# Fitting an antibody to the surface of Helicobacter TrxA

One patch of TrxA, a putative thioredoxin from Helicobacter, poses a mixed chemical problem. Tryptophan, proline and valine offer nonpolar surface, but they lie among charged side chains, so a binder must cover the former without burying the latter unpaired. The binder here is an antibody Fv. All structures and outcomes that follow are computational predictions, and none has been measured.

Target: MQNITEKEYGQVTKEGLVVVEFGASWCPDCVRIEPIMQALSKEYEGKVKFYKVNFDDAESLKETLNIRRIPTLLFFKNGVEVGERLIEPGNRLVIENAIKALF

Starting Fv: VH: EVQLQQSGAELVRPGALVKLSCKASGFSITDHFTHWVKQRPEQGLEWIGWIFPLTGATIYDPRFRGKASITADTSSNTAYLQLSSLTSEDAAVYYCATEVRTDNDIKYYWGQGTTLTVSA VL: DIQMTQSPSSLFASLGGKVTITCKASQDIYNDLAWFQHKPGKGPRLLIHYASKLAPGIPSRFSGSGSGRDYSFSISNLEPEDIATYYCLQSAGIYTFGGGTKLEIK

Structure prediction before any mutation:
């Protein structure tokens, strides 16, 4: 998964199917889902783009998006946030179902 | 029986390096967080850091960066705490703890503690 | 860094009485707070997690409450075995313990 800054967020979400994770390396729940996210990003390579934003380095963006808890996953289709955000998801099934809903 | 068995007491000289061990039995440490905690009588409990052995991810309290190094060996089901450049400030009891989730609950399994004495 | 301010630092109480210990976080921690009992010569013992949930095997005379930044821990019907030092631990960021509360029973 590619790490991005808050400055890159607008550009990377503009088109196609995109998943953005807000997280941090100190966050145990983020660390627990990292193997899941890495596997899913490989399985959907070429179909869905996966990005990670460091929560501590995105002060303006997290306030604008009202991101208060991590990990939080946002889903985009052609520049529009779609579906419900996943807040502190813990298992592959929940995360993959949200990805499949992009199609 | 679920158990964390820590290595025995250590007496070391200032400037030395020591490696403490924490062996788990009755469960695997691989997909659980193992923590290290320092206890000095006047200072209470101080959290040092954790390791998630499955990925090798570690995090340290800023006060222990450069002092502590946490590793794990999943094949021996053992976590380690290495302390470098020892001073009298490092003399303490060191505990390991593993967070293990069961059905609808969470448990912390604690080792018995390892006493580290630093003397010239 | 999330700072935990635990009060009081020490308490004296009577057998059968009730005590309350508080922890205040420097920011919201969303109930990611545990309470531990620590006696000399032993590892700490988990009493409460998620601010209010009793750990397995812990008597109901131990309780926890709170939200946001402000958390409380109480022991009712105090018994001699409750003589210990008690700590809160937050896990919403880099883990930090409160300063501890030493409980004496007269």

Numbering is sequential along each chain. H: and L: mark the antibody's heavy and light chains, and residues without a prefix belong to the target.

At the start, H:Phe33, H:Trp50 and H:Phe52 together cover Trp26, Pro28, Val31 and Arg32. H:Thr55 meets Pro35, H:Ile59 meets Ser25 and Trp26, and L:Tyr95 rests on Pro28. Each mutant is built on, and compared with, the best design so far, called the current lead.

## The light chain and the Arg68–Arg69 loop

L:Y30R is a better predicted binder than the starting Fv and becomes the current lead. In CDR-L1, L:Tyr30 simply lies against Arg69. The arginine replacing it hydrogen-bonds to the backbone of Arg68, its own backbone bonds to Arg69, and nearby L:Asp32 gains a salt bridge with Arg69. A long, flexible donor apparently suits this loop despite the like charges.

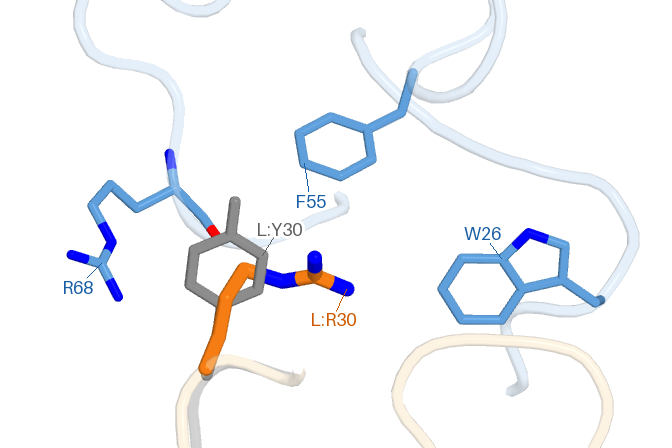
L:Y30R beside Trp26, Phe55 and Arg68, with the old binder laid onto the new pose; close-ups show the old side chain in gray, the new in orange and target residues in blue. In every panel, a dashed line is a polar contact in that particular model; the text counts only contacts that most of the models share.

H:N104G + L:D32H scores below the current lead. Position H:104, in CDR-H3, has no lasting target contact either way. L:His32 only grazes Arg69 and Glu88, giving up the salt bridge, and L:Arg30 loses its backbone bond to Arg69. These losses may contribute, though neither substitution is tested alone.

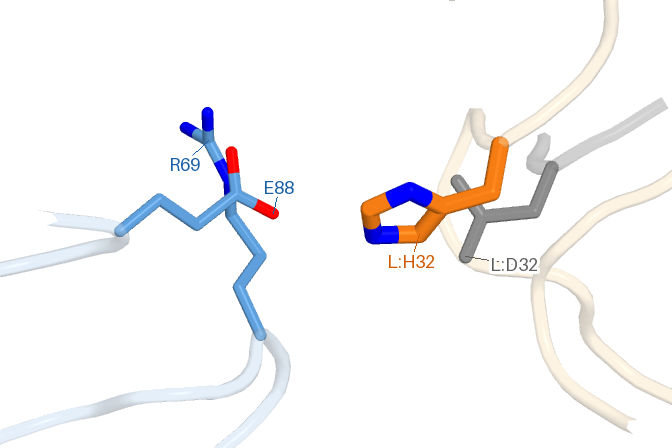
L:D32H with Arg69 and Glu88.

L:Y50R + L:S91P + L:I94V has a strongly negative predicted effect. L:Tyr50, in CDR-L2, lies against Arg69 in the lead, while the two CDR-L3 residues brush Trp26. The mutant cannot be placed reliably on the target. Charge repulsion from Arg69 or a loop distorted by proline are both plausible causes.

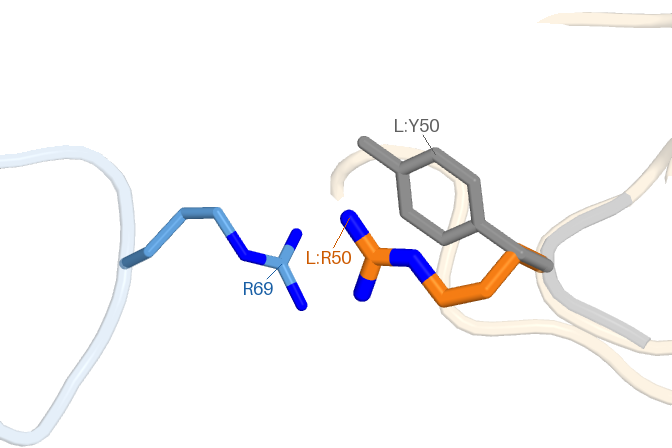
L:Y50R near Arg69, with the mutant laid onto the earlier design's pose.

## The Pro28–Val31 surface and its flanks

H:F33Y + L:A92Y is a much poorer predicted binder, with no dependable binding geometry. H:Phe33, in CDR-H1, normally covers Pro28 and Val31, and L:Ala92 sits at the edge of Trp26. A hydroxyl may be unwelcome on that nonpolar surface, or a ring may be too large for the alanine's place.

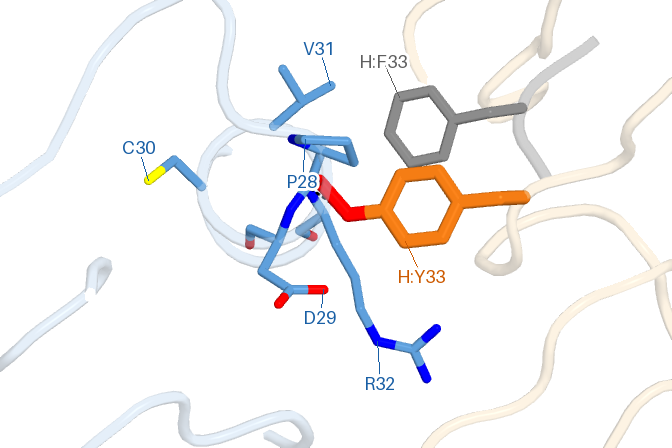
H:F33Y with Pro28, Asp29, Cys30, Val31 and Arg32.

H:N104G + H:Y108W + L:D32H scores below the lead. Both CDR-H3 positions stay clear of the target. L:His32 now hydrogen-bonds to Glu88, H:Arg101 settles against Asp29, and L:Arg30 against Arg68. The salt bridge and backbone bond to Arg69 are again lost, however, and the new contacts bring no net benefit.

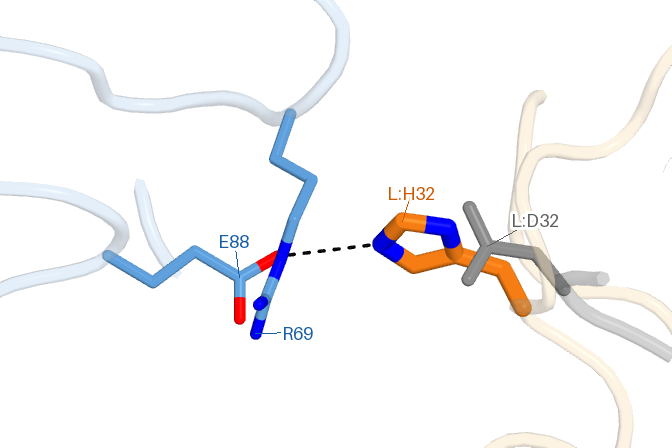
L:D32H with Arg69 and Glu88.

For H:F33D + L:D32G, the predicted effect is strongly negative, and the complex has no trustworthy arrangement. A carboxylate replaces the ring covering Pro28 and Val31, while glycine removes the partner of Arg69. Charge is poorly suited to nonpolar packing, although the two substitutions cannot be judged separately.

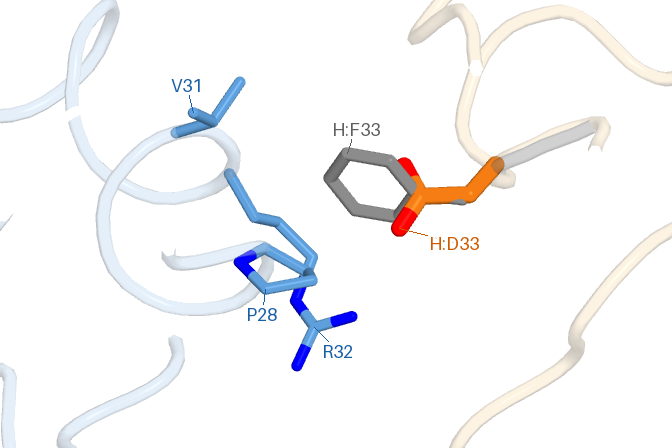
H:F33D near Pro28, Val31 and Arg32, with the mutant laid onto the earlier design's pose.

## Charged and polar positions around the rim

H:R101K + L:R30A + L:S91K is a poorer predicted binder. H:Lys101 preserves the arginine's salt bridge to Asp29 and its awkward proximity to Arg32, and L:Lys91, like the serine, only skims Trp26. L:Ala30 touches Arg68 but forms none of the former hydrogen bonds. L:Asp32 loses Arg69 and lies near the like-charged Glu88, which gains a hydrogen bond from L:Tyr50. The disrupted CDR-L1 network is the likeliest cost.

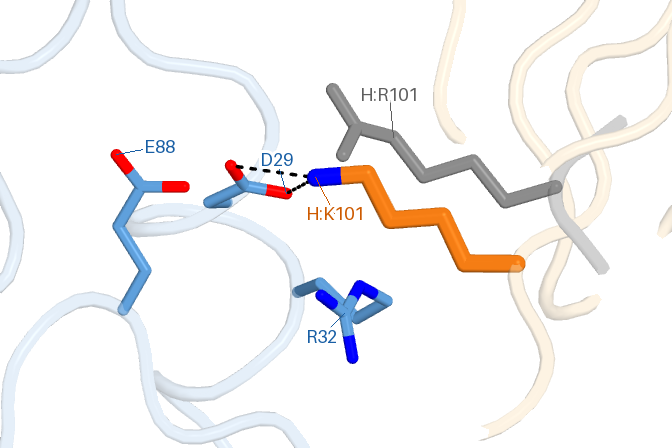
H:R101K with Asp29, Arg32 and Glu88.

H:H32D + H:I106T + L:K53R scores above the lead, and all three substitutions are carried forward. None of these positions, in CDR-H1, CDR-H3 and CDR-L2 respectively, holds the target steadily before or after, and H:Phe33 even loses contact with Val31. The contacts do not explain the gain.

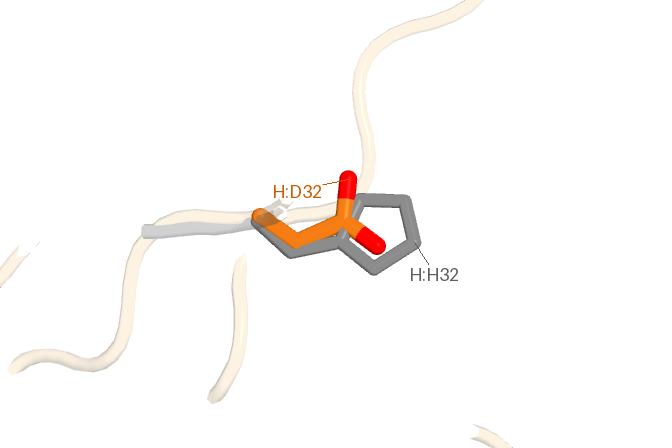
H:H32D, with no target residue close enough to be drawn.

The predicted effect of L:D28Y is negative. Neither side chain at this CDR-L1 position makes a persistent target contact. The only accompanying change, H:Arg101 moving away from Arg32, should relieve repulsion, so the cause remains unclear.

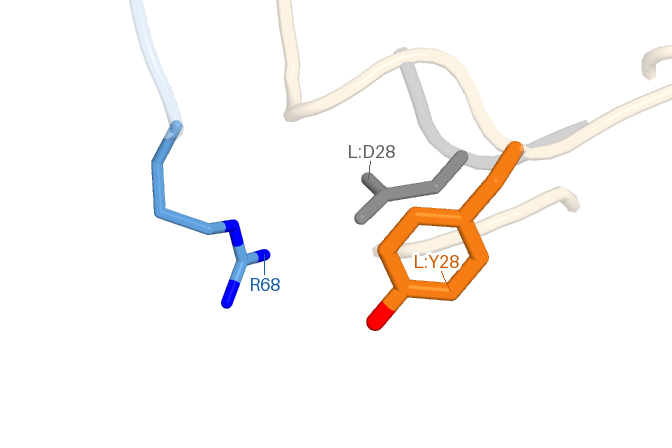
L:D28Y near Arg68.

L:R30Y + L:G93D scores far below the lead. The restored tyrosine hardly reaches Arg69, and the packing against Arg68 and hydrogen bonds to both arginines disappear. L:Asp93, like the glycine, merely brushes Trp26, while H:Arg101 again leaves Arg32. The result agrees with the earlier preference for arginine at L:30, but the added carboxylate may share responsibility.

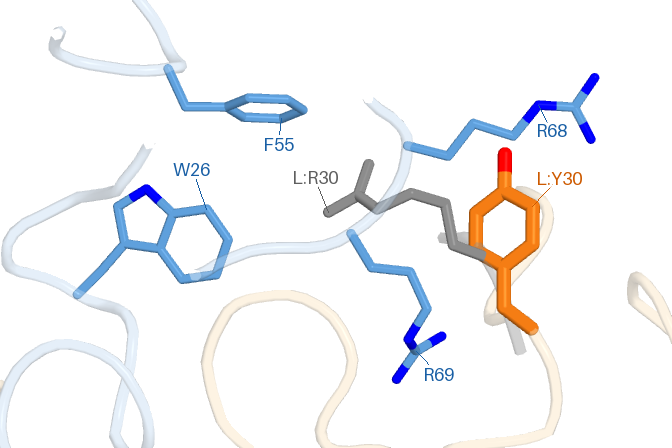
L:R30Y with Trp26, Phe55, Arg68 and Arg69.

## CDR-H2 and the target helix

H:T55Q + H:I59Y + L:D32W is a far poorer predicted binder and yields no credible bound structure. It enlarges three contact residues at once: H:Thr55 against Pro35, H:Ile59 against Ser25 and Trp26, and L:Asp32, the partner of Arg69. Crowding is a reasonable inference, but it cannot be assigned to one position.

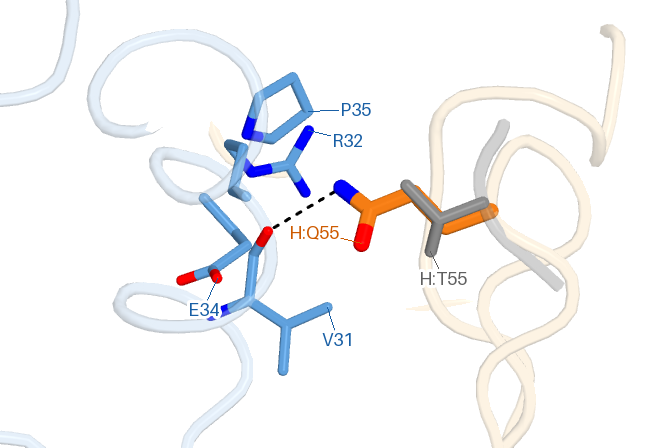
H:T55Q with Val31, Arg32, Glu34 and Pro35.

H:A57V + H:N104G has a positive predicted effect and becomes the current lead. H:Ala57 scarcely reaches Val31, whereas valine's extra methyl groups make a real nonpolar contact. H:Gly104 stays off the target. Elsewhere, H:Asp32 gains a salt bridge with Arg32, H:Arg101 moves clear of Arg32 and lies against Asp29, and L:Arg30 reaches Phe55, although H:Ile59 releases Ser25. Filling the gap at Val31 is an attractive explanation, but glycine could also help by letting CDR-H3 adjust.

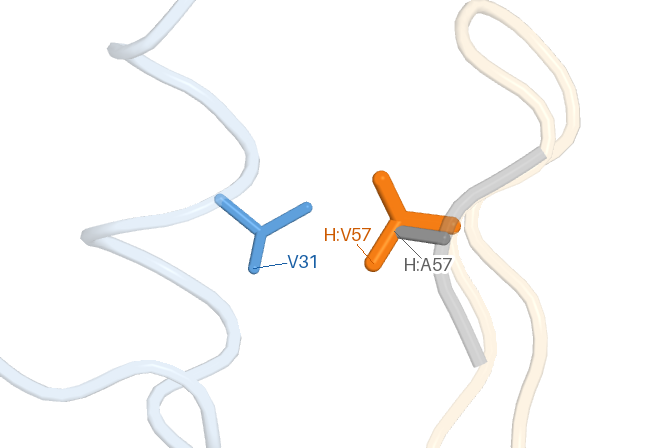
H:A57V beside Val31.

## CDR-L3 and the edge of Trp26

L:Y50D + L:A92L scores well below the new lead. L:Tyr50 has only a faint contact with Arg69 by this stage, and aspartate makes no steady one despite its complementary charge. Leucine engages Trp26 no better than alanine, and L:Arg30 loses Phe55. These modest changes hardly account for so large a drop.

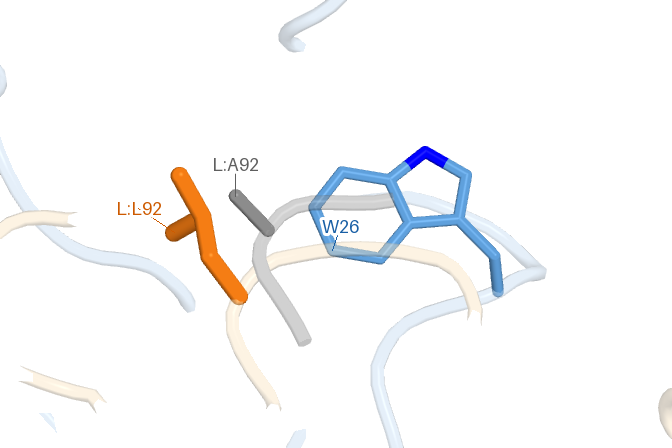
L:A92L beside Trp26.

L:G93E is a poorer predicted binder. Glutamate lies against Trp26, which glycine only skirts, but brings its charge close to Asp56. The salt bridge from H:Asp32 to Arg32 and the contact of L:Arg30 with Phe55 both vanish. A side chain here may shift the wider interface, with repulsion adding to the cost.

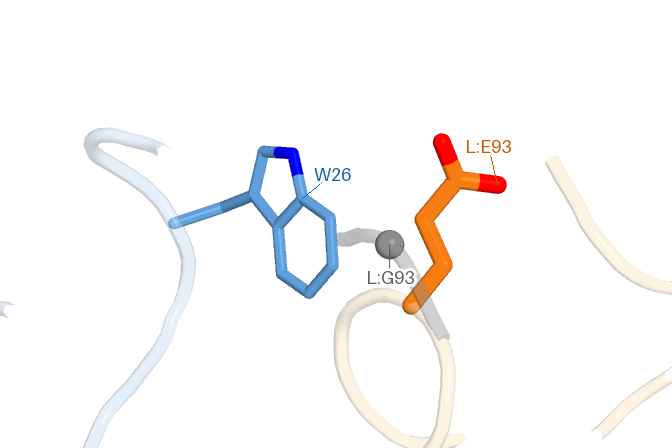
L:G93E beside Trp26.

H:T55V + L:S52N + L:G93H also scores below the lead. H:Val55 keeps the threonine's contact with Pro35 and adds Val31, while position L:52 remains out of contact. L:His93 rests on Trp26 and hydrogen-bonds to it. Yet the same Arg32 and Phe55 contacts disappear as with glutamate, which suggests that bulk at L:93 matters as well as charge.

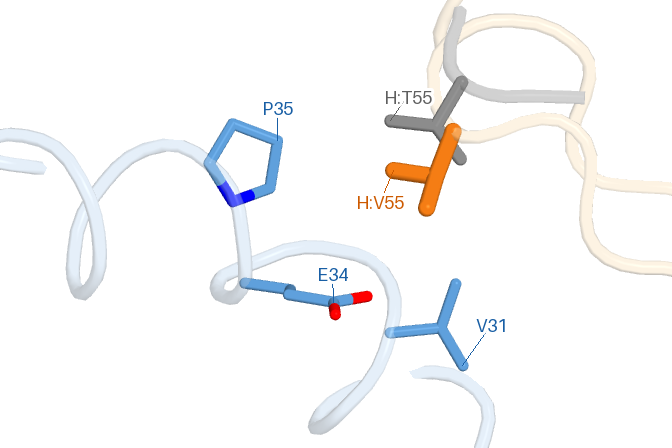
H:T55V with Val31, Glu34 and Pro35.

## CDR-L1 and Arg69

H:V100I + L:D32H scores about level with the lead, which is retained. Position H:100, in CDR-H3, does not engage the target in either form. L:His32 trades the salt bridge for glancing contacts with Arg68, Arg69 and Glu88, and L:Arg30 loses its backbone bond to Arg69. In this background, those interactions appear dispensable.

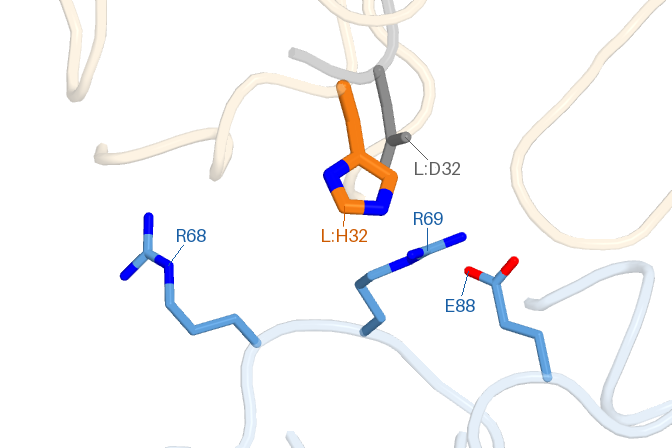
L:D32H with Arg68, Arg69 and Glu88.

The predicted effect of H:T34S + L:D32H + L:A92G is roughly neutral, so the lead again stands. Position H:34 stays off the target, and L:Gly92 brushes Trp26 as alanine does. L:His32 just reaches Glu88. Both bonds to Arg69 and the bridge to Arg32 are lost, and L:Arg53 approaches the like-charged Arg69. A new contact between L:Ile94 and Trp26 may partly compensate.

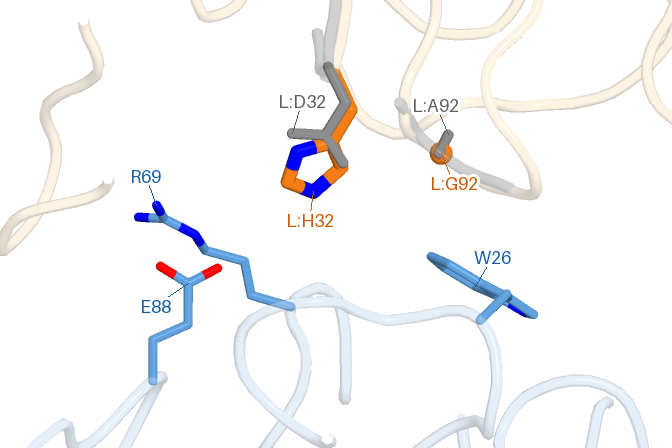
L:D32H and L:A92G with Trp26, Arg69 and Glu88.

## What the site asks of a binder

The best design carries H:H32D + H:A57V + H:N104G + H:I106T + L:Y30R + L:K53R. It is a far better predicted binder than the starting Fv, and its interface is modelled with confidence.

Best design: VH: EVQLQQSGAELVRPGALVKLSCKASGFSITDDFTHWVKQRPEQGLEWIGWIFPLTGVTIYDPRFRGKASITADTSSNTAYLQLSSLTSEDAAVYYCATEVRTDGDTKYYWGQGTTLTVSA VL: DIQMTQSPSSLFASLGGKVTITCKASQDIRNDLAWFQHKPGKGPRLLIHYASRLAPGIPSRFSGSGSGRDYSFSISNLEPEDIATYYCLQSAGIYTFGGGTKLEIK

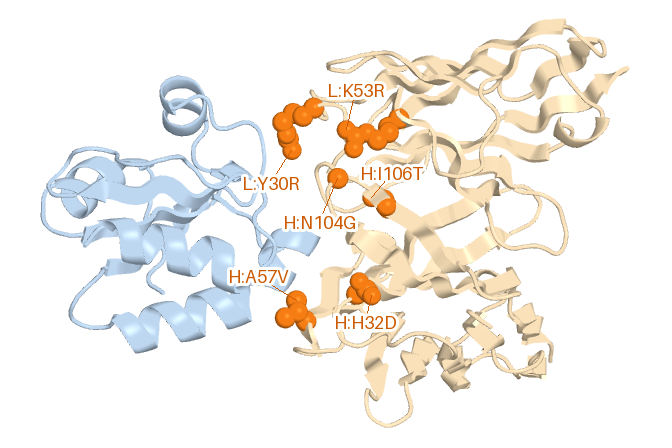
The whole final complex, with the target in pale blue, the binder in pale orange and the side chains that differ from the start as orange spheres.

The predictions favor a nonpolar center. The aromatic rings of H:Phe33, H:Trp50, H:Phe52 and L:Tyr95 cover Pro28, Val31 and Arg32, while the smaller branched H:Thr55, H:Val57 and H:Ile59 meet Pro35, Val31 and Trp26 respectively.

Around that center, they favor well-placed polar partners. The clearest is L:Arg30, which bonds to the Arg68–Arg69 loop and rests against Phe55. H:Arg101 pairs with Asp29, H:Asp32 with Arg32, and L:Asp32 with Arg69, although histidine at L:32 is tolerated in the later mutants.

They argue against tyrosine or alanine at L:30, replacing glycine at L:93, and tyrosine in place of L:Asp28. With less certainty, because the substitutions come in combination, they also discourage polar groups at H:33, loss of L:Tyr50 and bulky residues at L:92. Extra contact with Trp26 is not worth pursuing if it disturbs the rest of the interface.